Client: The target is an REase AHJR-like domain-containing protein from Cyanobacteriota, possibly just one domain of it: MTHQENRSPLEHRRLLRLAKEYQEKGFEVILDPSPDDLPPDLAGCSLDLVAVSTDKTIAAEVRSRETLALNGSEDLRHISEKVQMLPGWEFELVITNPRKKSHAHKGQTDD

The starting nanobody, numbered sequentially along its chain, is: QVQLQESGGGLVQAGGSLRLSCAASGNTFSTKAYGWYRQAPGKEREFVAAILSSGVTNYADSVKGRFTISRDNAKNTVYLQMNSLKPEDTAVYYCASLPSYYWGQGTQVTVSS

A model of the two together, with the target as the first chain:
């Protein structure tokens, strides 16, 4: 079972946008990497995205606030700890926000 | 399983040149990134150069201008052209697939003064 089968439409859309953002920065992006795409230390982890550049590699995860509320963040802590032990790897968590109806806004920048 | 085999190492005088090859087998070479790393006695393995499937390259500062990484997708081979070699370039050179870090066996490069 892949992470994609458990991914909400909001998370999926944000993941695709994140992949495009990394590609625009010059990274090669692997979505839903297989164990063979990963170092042995990460082969047991289910990752959303790996972005590869010539000098670093980023493991990235996308979660909605709803998913975090339902499932917690223990898997993310586990992944982050393993990634931090790998030279040249970084970890990024992207939290999606639900789309809001237009009206005067709470929050920083209205998109 | 993917196999990476380095070749082309040897003994060379300072100022000389050497070309290393990394042959990959069993996998889709053209879609993968590769890197060259080296390890001198008593030191940690260090980055030398990388090449993405797009052809984009990067180099460690210590080798810029002297080393060139390239790839030949028809031969499933990555190369490291090493020019203006110095004694401090002496090391075992390793090829790796990225980001999986499947490693080759290494090839010894020794640069005499």
């Amino acid at each position: 079972m892949t992470h994609q089968e458990n991914r909400s439409p909001l998370e999926h859309r944000r993941l695709l946008r994140l992949a495009k953002e990394y590609q625009e920065k010059g990274f090669e992006v692997i979505l839903d990497p297989s164990p063979d795409d990963l170092p042995p230390d990460l082969a047991g982890c289910s990752l959303d995205l790996v972005a590869v550049s010539t000098d670093k590699t980023i493991a990235a995860e996308v979660r909605s606030r709803e998913t975090l509320a339902l499932n917690g963040s223990e898997d993310l802590r586990h992944i982050s700890e393993k990634v931090q032990m790998l030279p040249g790897w970084e970890f990024e968590l992207v939290i999606t926000n639900p789309r809001k109806k237009s009206h005067a806004h709470k929050g920083q920048t209205d998109d | 399983q993917v196999q990476l085999q380095e070749s082309g190492g040897g003994l060379v005088q300072a100022g000389g040149s050497l070309r290393l090859s990394c042959a990959a087998s069993g996998n889709t070479f053209s879609t993968k990134a590769y890197g060259w790393y080296r390890q001198a006695p008593g030191k940690e393995r260090e980055f030398v150069a990388a090449i993405l499937s797009s052809g984009v390259t990067n180099y460690a500062d210590s080798v810029k201008g002297r080393f060139t990484i390239s790839r030949d997708n028809a031969k499933n081979t990555v190369y490291l052209q090493m020019n203006s070699l110095k004694p401090e370039d002496t090391a075992v050179y390793y090829c790796a697939s990225l980001p999986s870090y499947y490693w080759g066996q290494g090839t010894q490069v020794t640069v005499s003064s």

Where does it sit?

Consultant: It covers the target's strand residues Glu28, Ile30, Val52, Thr57 and Trp89, the loop at Ser53 and Thr54, and helical Asp37. The binder's CDR2 loop meets Glu28 and that target loop, while CDR3 reaches the hydrophobic strand residues and Asp37. All structures and outcomes here are computed, not measured.

Client: With that binder as the reference, what does Ser54His+Val56Gln+Ser100Met do?

Consultant: It is predicted to diminish binding. In the reference, the backbone of CDR2's Ser54 hydrogen-bonds to target Glu28, Val56 grazes target Thr54, and CDR3's Ser100 rests against target Asp37. The mutant has no reliable pose, so its contacts are unknown.

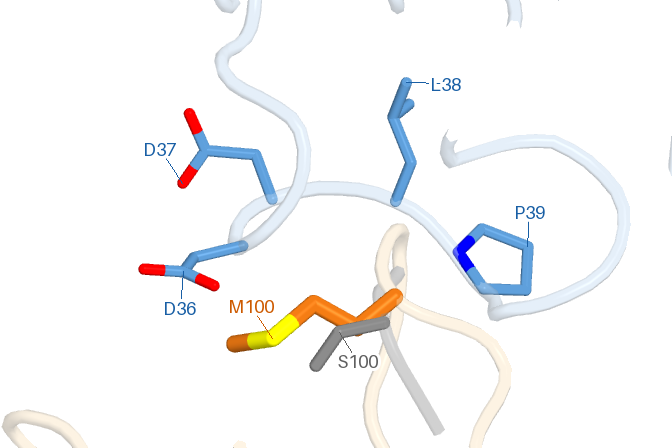
Ser100Met near target Asp36, Asp37, Leu38 and Pro39, with the old side chain gray, the new one orange and target residues blue. Here and below, any dashes link polar atoms that lie close in one sampled model; the text goes by what most predictions agree on, which may be fewer bonds.

Client: What about Ala33Arg, in CDR1?

Consultant: This mutation is predicted to improve binding. Alanine hardly reaches target Glu28, whereas arginine forms a salt bridge with it and lies against target Ile30 and Val52. A long, partly nonpolar stem with a positive tip seems to suit an acid beside a hydrophobic patch. This design becomes the reference.

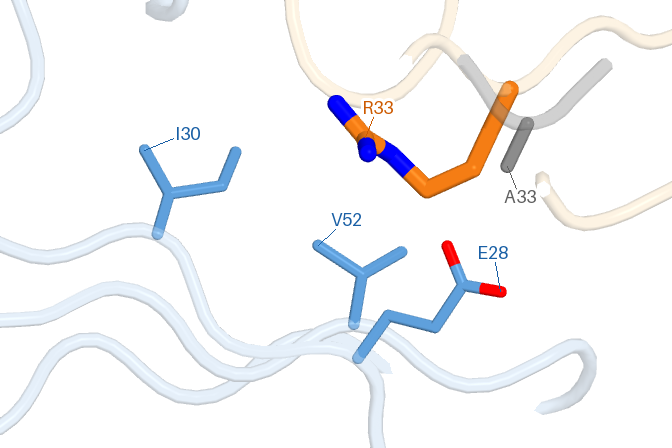
Ala33Arg with target Glu28, Ile30 and Val52.

Client: And Thr57Ile, in the binder's CDR2?

Consultant: Predicted binding is essentially unchanged, so the reference stays. Threonine only brushes target Thr54, and isoleucine makes no consistent contact. Elsewhere, binder Asn27 gains a hydrogen bond to target Asp36, while binder Lys32 loses a salt bridge to target Asp37 and Arg33 loses its packing against Glu28. These shifts may offset each other.

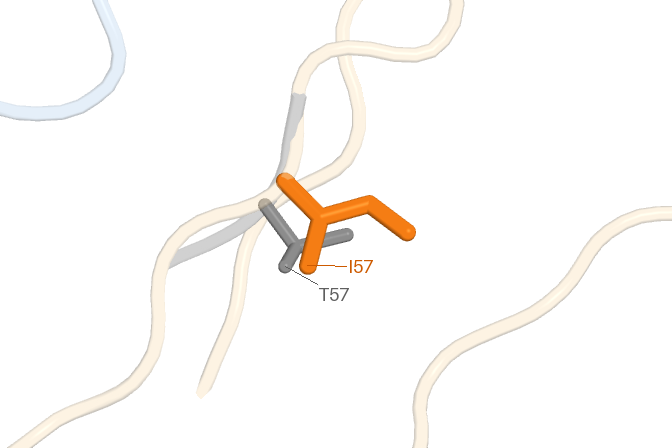
Thr57Ile, with no target residue close enough to draw.

Client: How does Pro99Ser+Tyr102Phe, in CDR3, compare?

Consultant: The pair is predicted to impair binding severely. Pro99 nestles against target Val52, Thr57 and Trp89; serine instead hydrogen-bonds to the backbone of target Asp37. Residue 102 shifts from target Asp36 to Pro40. Losing the proline's nonpolar fit is a plausible cause, though this design cannot separate the mutations.

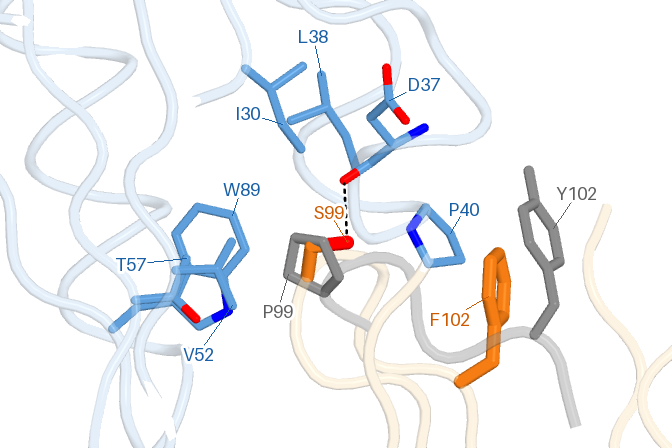
Pro99Ser+Tyr102Phe among target Ile30, Asp37, Leu38, Pro40, Val52, Thr57 and Trp89.

Client: What happens with Pro99Thr+Tyr101Glu?

Consultant: It is predicted to diminish binding sharply. The proline goes, along with a CDR3 tyrosine that skims target Pro39 and Trp89, and no dependable pose emerges. Glutamate might also be unwelcome facing such an acidic site.

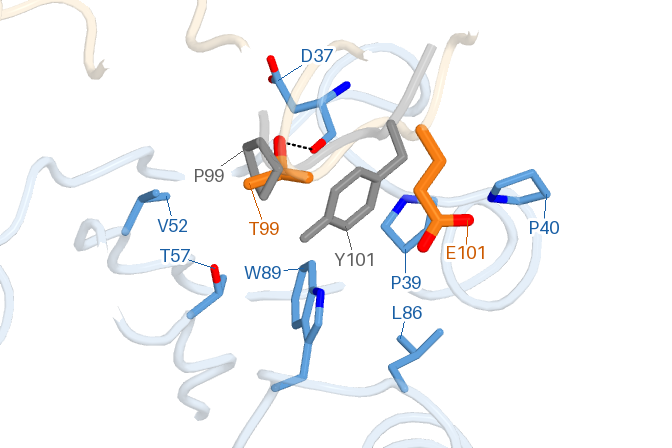
Pro99Thr+Tyr101Glu near target Asp37, Pro39, Pro40, Val52 and Trp89.

Client: And Ser54Pro+Tyr101Pro?

Consultant: These mutations are predicted to impair binding greatly, and the binder's placement becomes uncertain. Ser54 hydrogen-bonds to target Glu28 through both backbone and side chain, while Tyr101 makes only light contact. Proline has neither a backbone NH nor a hydroxyl to offer Glu28, and could distort either loop.

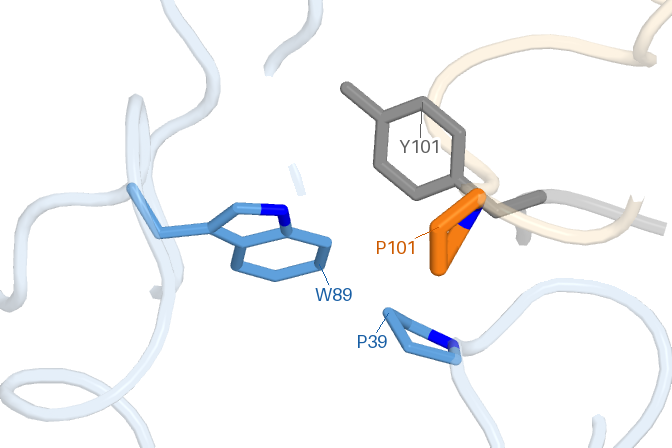
Tyr101Pro, laid onto the earlier design's pose, beside target Pro39 and Trp89.

Client: What does Leu52Arg do in CDR2?

Consultant: On its own it is predicted to diminish binding drastically. Leucine fits against the target's Glu28, Ser53 and Thr54, while arginine yields no trustworthy pose. Despite the nearby acid, this spot probably needs a particular shape more than a positive charge.

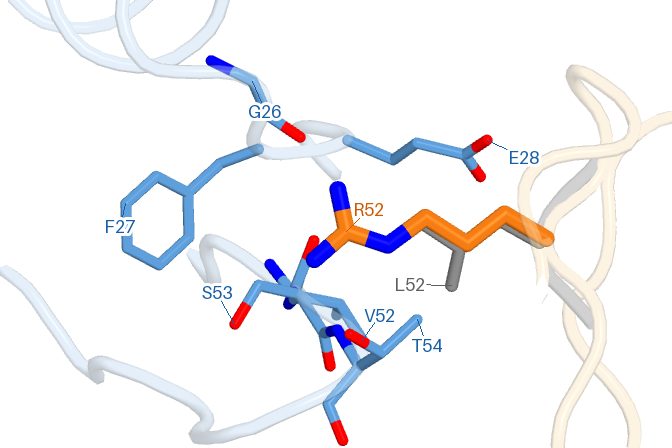
Leu52Arg, laid onto the earlier design's pose, near target Glu28, Val52, Ser53 and Thr54.

Client: How about Arg33Pro?

Consultant: That is predicted to impair binding. Proline still touches target Glu28 and Val52, but the salt bridge and the contact with target Ile30 disappear, as does a hydrogen bond from binder Ser54 to Glu28. Like alanine, it apparently lacks the reach and charge that suit this position.

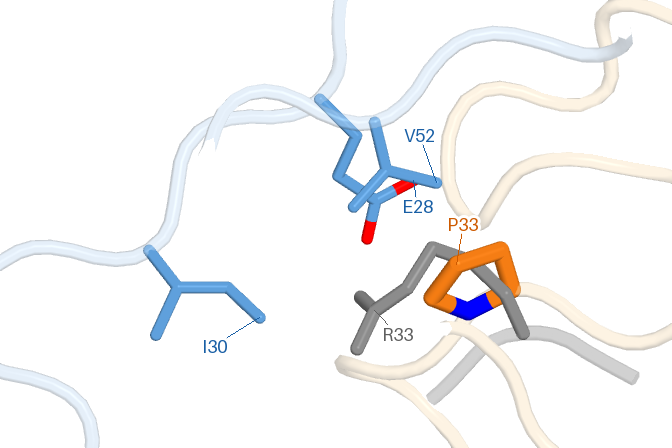
Arg33Pro with target Glu28, Ile30 and Val52.

Client: And Leu52His?

Consultant: Histidine is predicted to diminish binding steeply. The model cannot settle on a pose, so nothing can be said about new contacts. A flat, polar ring may be a poor substitute for the branched hydrocarbon lying against the target's Glu28, Ser53 and Thr54.

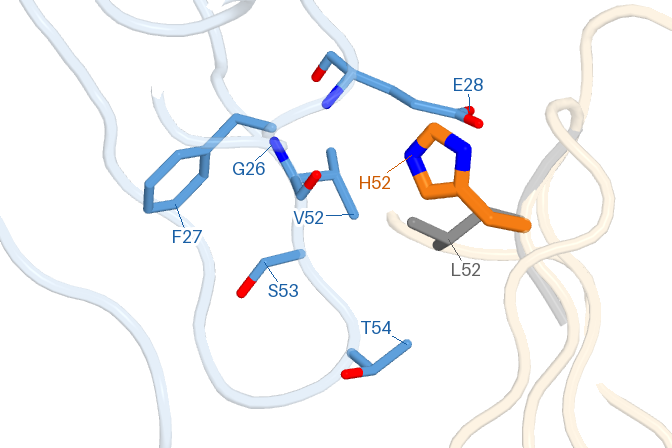
Leu52His, laid onto the earlier design's pose, near target Glu28, Val52, Ser53 and Thr54.

Client: What comes of Arg33Thr+Leu52Arg?

Consultant: The combination is predicted to impair binding heavily, with no credible pose. It removes both the salt bridge and the leucine packing at target Glu28. Leu52Arg alone already carries a large predicted penalty, so this says little about threonine.

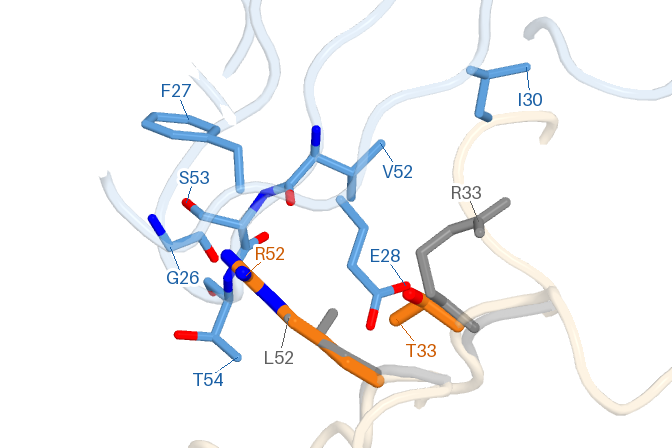
Arg33Thr+Leu52Arg, laid onto the earlier design's pose, around target Glu28, Ile30, Val52, Ser53 and Thr54.

Client: And Leu52Ser+Tyr101Ser?

Consultant: This design is predicted to diminish binding greatly and cannot be placed reliably. Serine is probably too small to fill leucine's space beside the target's Ser53 and Thr54. Tyr101's faint contacts with target Pro39 and Trp89 seem less to lose, but neither mutation is isolated.

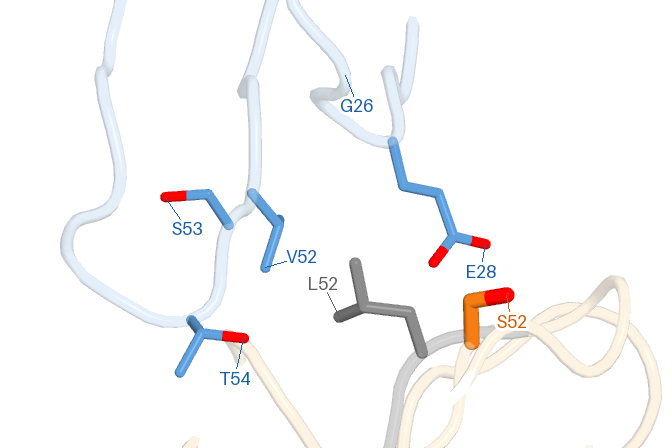
Leu52Ser near target Gly26, Glu28, Val52, Ser53 and Thr54.

Client: How does Ser53Ile+Ser100Pro fare?

Consultant: It is predicted to impair binding severely, leaving the pose unresolved. The binder's Ser53, in CDR2, hydrogen-bonds to target Glu28 through backbone and side chain, and Ser100 sits against target Asp37 and Leu38. Isoleucine removes a hydroxyl and proline constrains CDR3; either could be responsible.

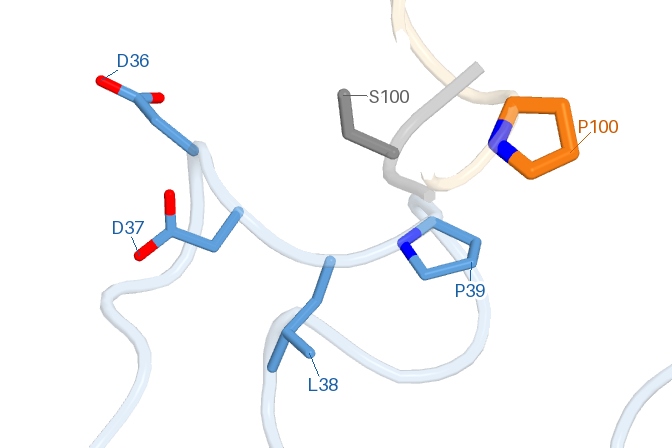
Ser100Pro, laid onto the earlier design's pose, beside target Asp36, Asp37, Leu38 and Pro39.

Client: What about Ser54Lys+Thr57Ile+Asn58Gly, all in CDR2?

Consultant: Together they are predicted to boost binding, and this becomes the reference. Lys54 keeps the backbone hydrogen bond to target Glu28 but loses serine's side-chain bond. Ile57, like threonine, just grazes target Thr54. Gly58 gives up asparagine's hydrogen bond to target Asp55 and most of its contact with Thr54, and Arg33 loses its packing against Glu28. These contacts don't explain the gain, although added positive charge may suit the acidic surface.

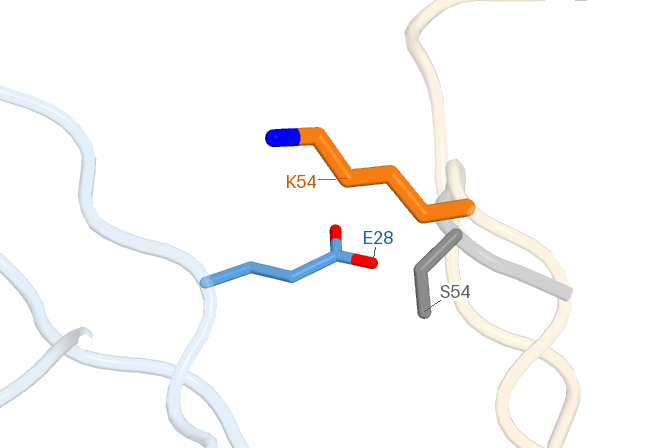
Ser54Lys beside target Glu28.

Client: What does Pro99Thr do by itself?

Consultant: It is predicted to diminish binding sharply. Threonine still meets target Val52 and Trp89 and adds a hydrogen bond to the backbone of target Asp37, but loses proline's contact with target Ile30. Binder Ser100 also leaves target Leu38. Proline's ring probably both fills the hydrophobic patch and shapes CDR3, which an extra hydrogen bond does not replace.

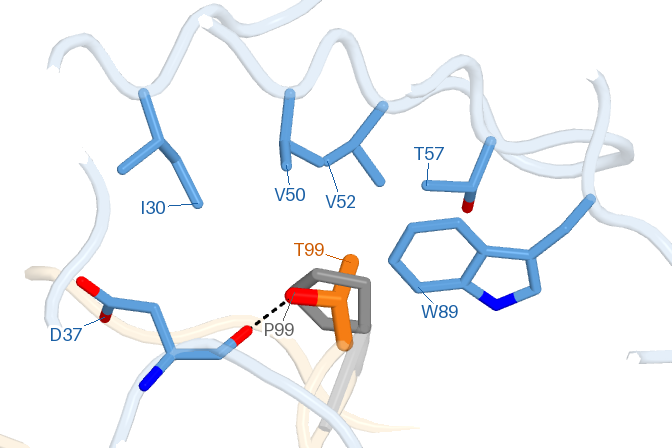
Pro99Thr among target Ile30, Asp37, Val50, Val52, Thr57 and Trp89.

Client: And Leu52Val+Val56Ile?

Consultant: Though conservative, the pair is predicted to impair binding greatly, and no convincing pose results. Val56 has only a glancing contact with target Thr54, so suspicion falls on shortening Leu52. Hydrophobicity alone may not suffice there, but the isoleucine could contribute too.

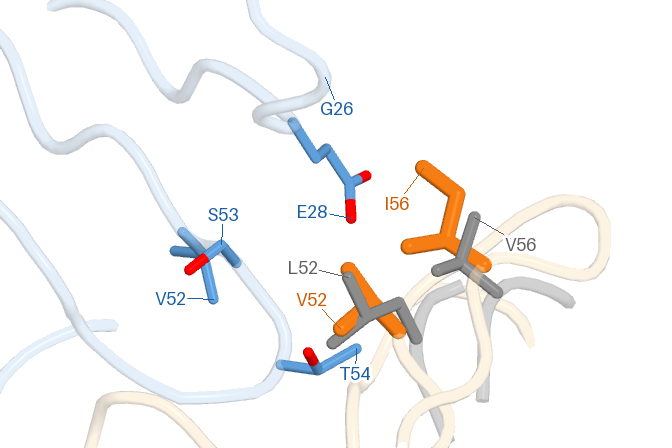
Leu52Val+Val56Ile near target Gly26, Glu28, Val52, Ser53 and Thr54.

Client: How about Ser100Leu+Tyr101Trp?

Consultant: These are predicted to diminish binding. Ser100 lies against target Asp37 and Leu38, whereas leucine only brushes target Pro39. In this reference, Tyr101 hydrogen-bonds to the backbone of target Pro87 and leans on Trp89; tryptophan moves to Pro39. Framework Phe47 gains contact with target Asp55, but the added bulk may unseat CDR3.

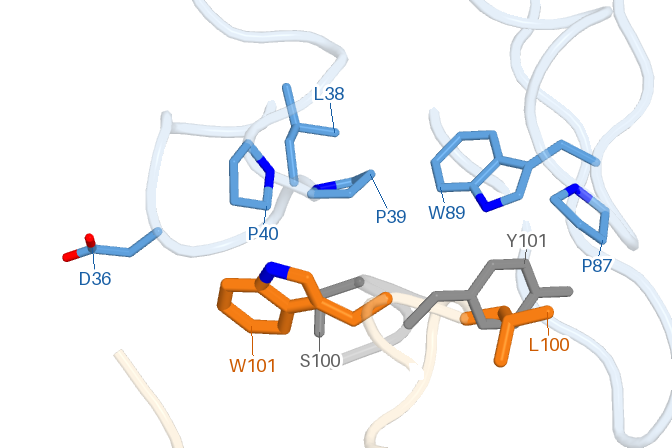
Ser100Leu+Tyr101Trp, with the old binder laid onto the new pose, near target Asp36, Leu38, Pro39, Pro40, Pro87 and Trp89.

Client: What happens with Gly58Asp+Pro99Leu+Ser100Leu?

Consultant: The set is predicted to impair binding drastically, without a usable pose. It puts an acid where glycine skirts target Thr54, next to Asp55, replaces the proline against target Ile30, Val52 and Trp89, and enlarges the serine beside target Asp37. The other Pro99 designs suggest that losing proline could be enough.

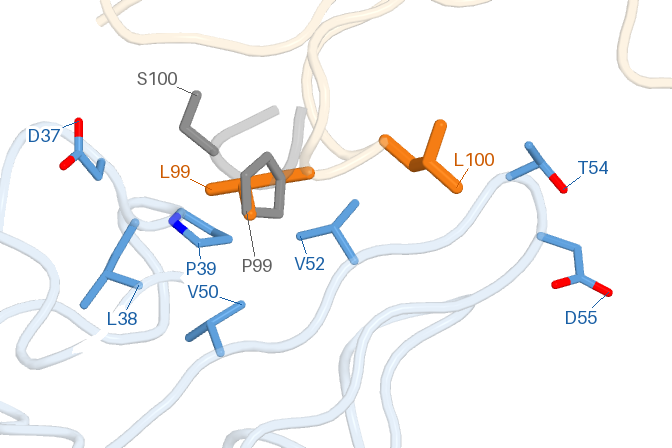
Pro99Leu+Ser100Leu near target Asp37, Leu38, Pro39, Val50 and Val52.

Client: And Tyr101Ser+Tyr102Met?

Consultant: This pair is predicted to improve binding and becomes the reference. Ser101 trades tyrosine's contacts with target Pro87 and Trp89 for Pro39. Met102 settles against target Pro40, which tyrosine only skims along with Pro35, Asp36 and Leu38. Binder Ser100 loses target Leu38 but gains a backbone-to-backbone hydrogen bond with Asp37, and binder Asn27 hydrogen-bonds to target Asp36. Slimmer side chains may let CDR3 sit closer, though neither mutation can take sole credit.

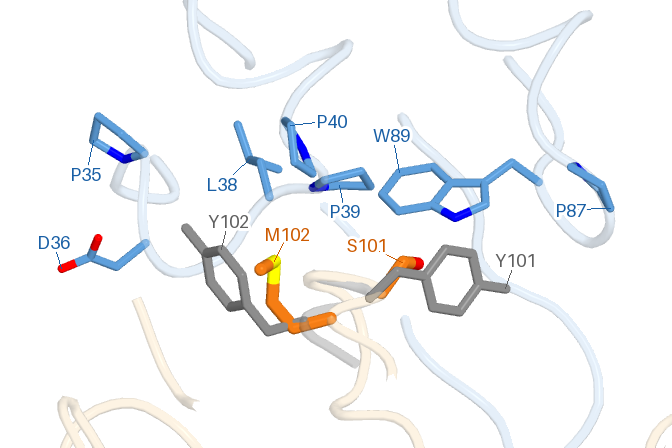
Tyr101Ser+Tyr102Met along target Pro35, Asp36, Leu38, Pro39, Pro40, Pro87 and Trp89.

Client: Which design is best overall?

Consultant: The one carrying Ala33Arg+Ser54Lys+Thr57Ile+Asn58Gly+Tyr101Ser+Tyr102Met. It is predicted to boost binding greatly over the start, with a confidently modelled interface. Its sequence is: QVQLQESGGGLVQAGGSLRLSCAASGNTFSTKRYGWYRQAPGKEREFVAAILSKGVIGYADSVKGRFTISRDNAKNTVYLQMNSLKPEDTAVYYCASLPSSMWGQGTQVTVSS

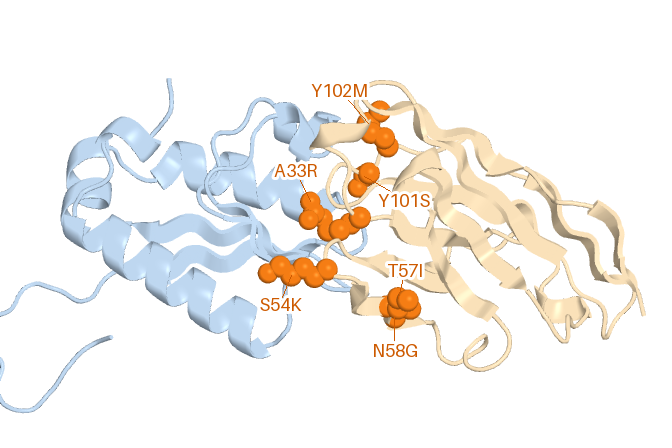
The final complex, target pale blue and binder pale orange, with side chains that differ from the start as orange spheres.

Client: So what does this target want from a binder?

Consultant: The predictions favor surrounding target Glu28 with a long positive side chain, Arg33, and hydrogen-bond donors from the binder's Ser53 and the backbone at 54. They favor Leu52 against the target's Glu28, Ser53 and Thr54, and Pro99 in the hydrophobic patch of target Ile30, Val50, Val52 and Trp89. Along the target's Asp37 to Pro40, they favor small serines at binder positions 100 and 101 with flexible, nonpolar Met102, the last two supported only as a pair.

Above all, they argue against replacing Leu52 or Pro99, and against shortening Arg33. Bulk at 100, new prolines in the loops and added acids also look unfavorable, although most of that evidence comes from combined mutations.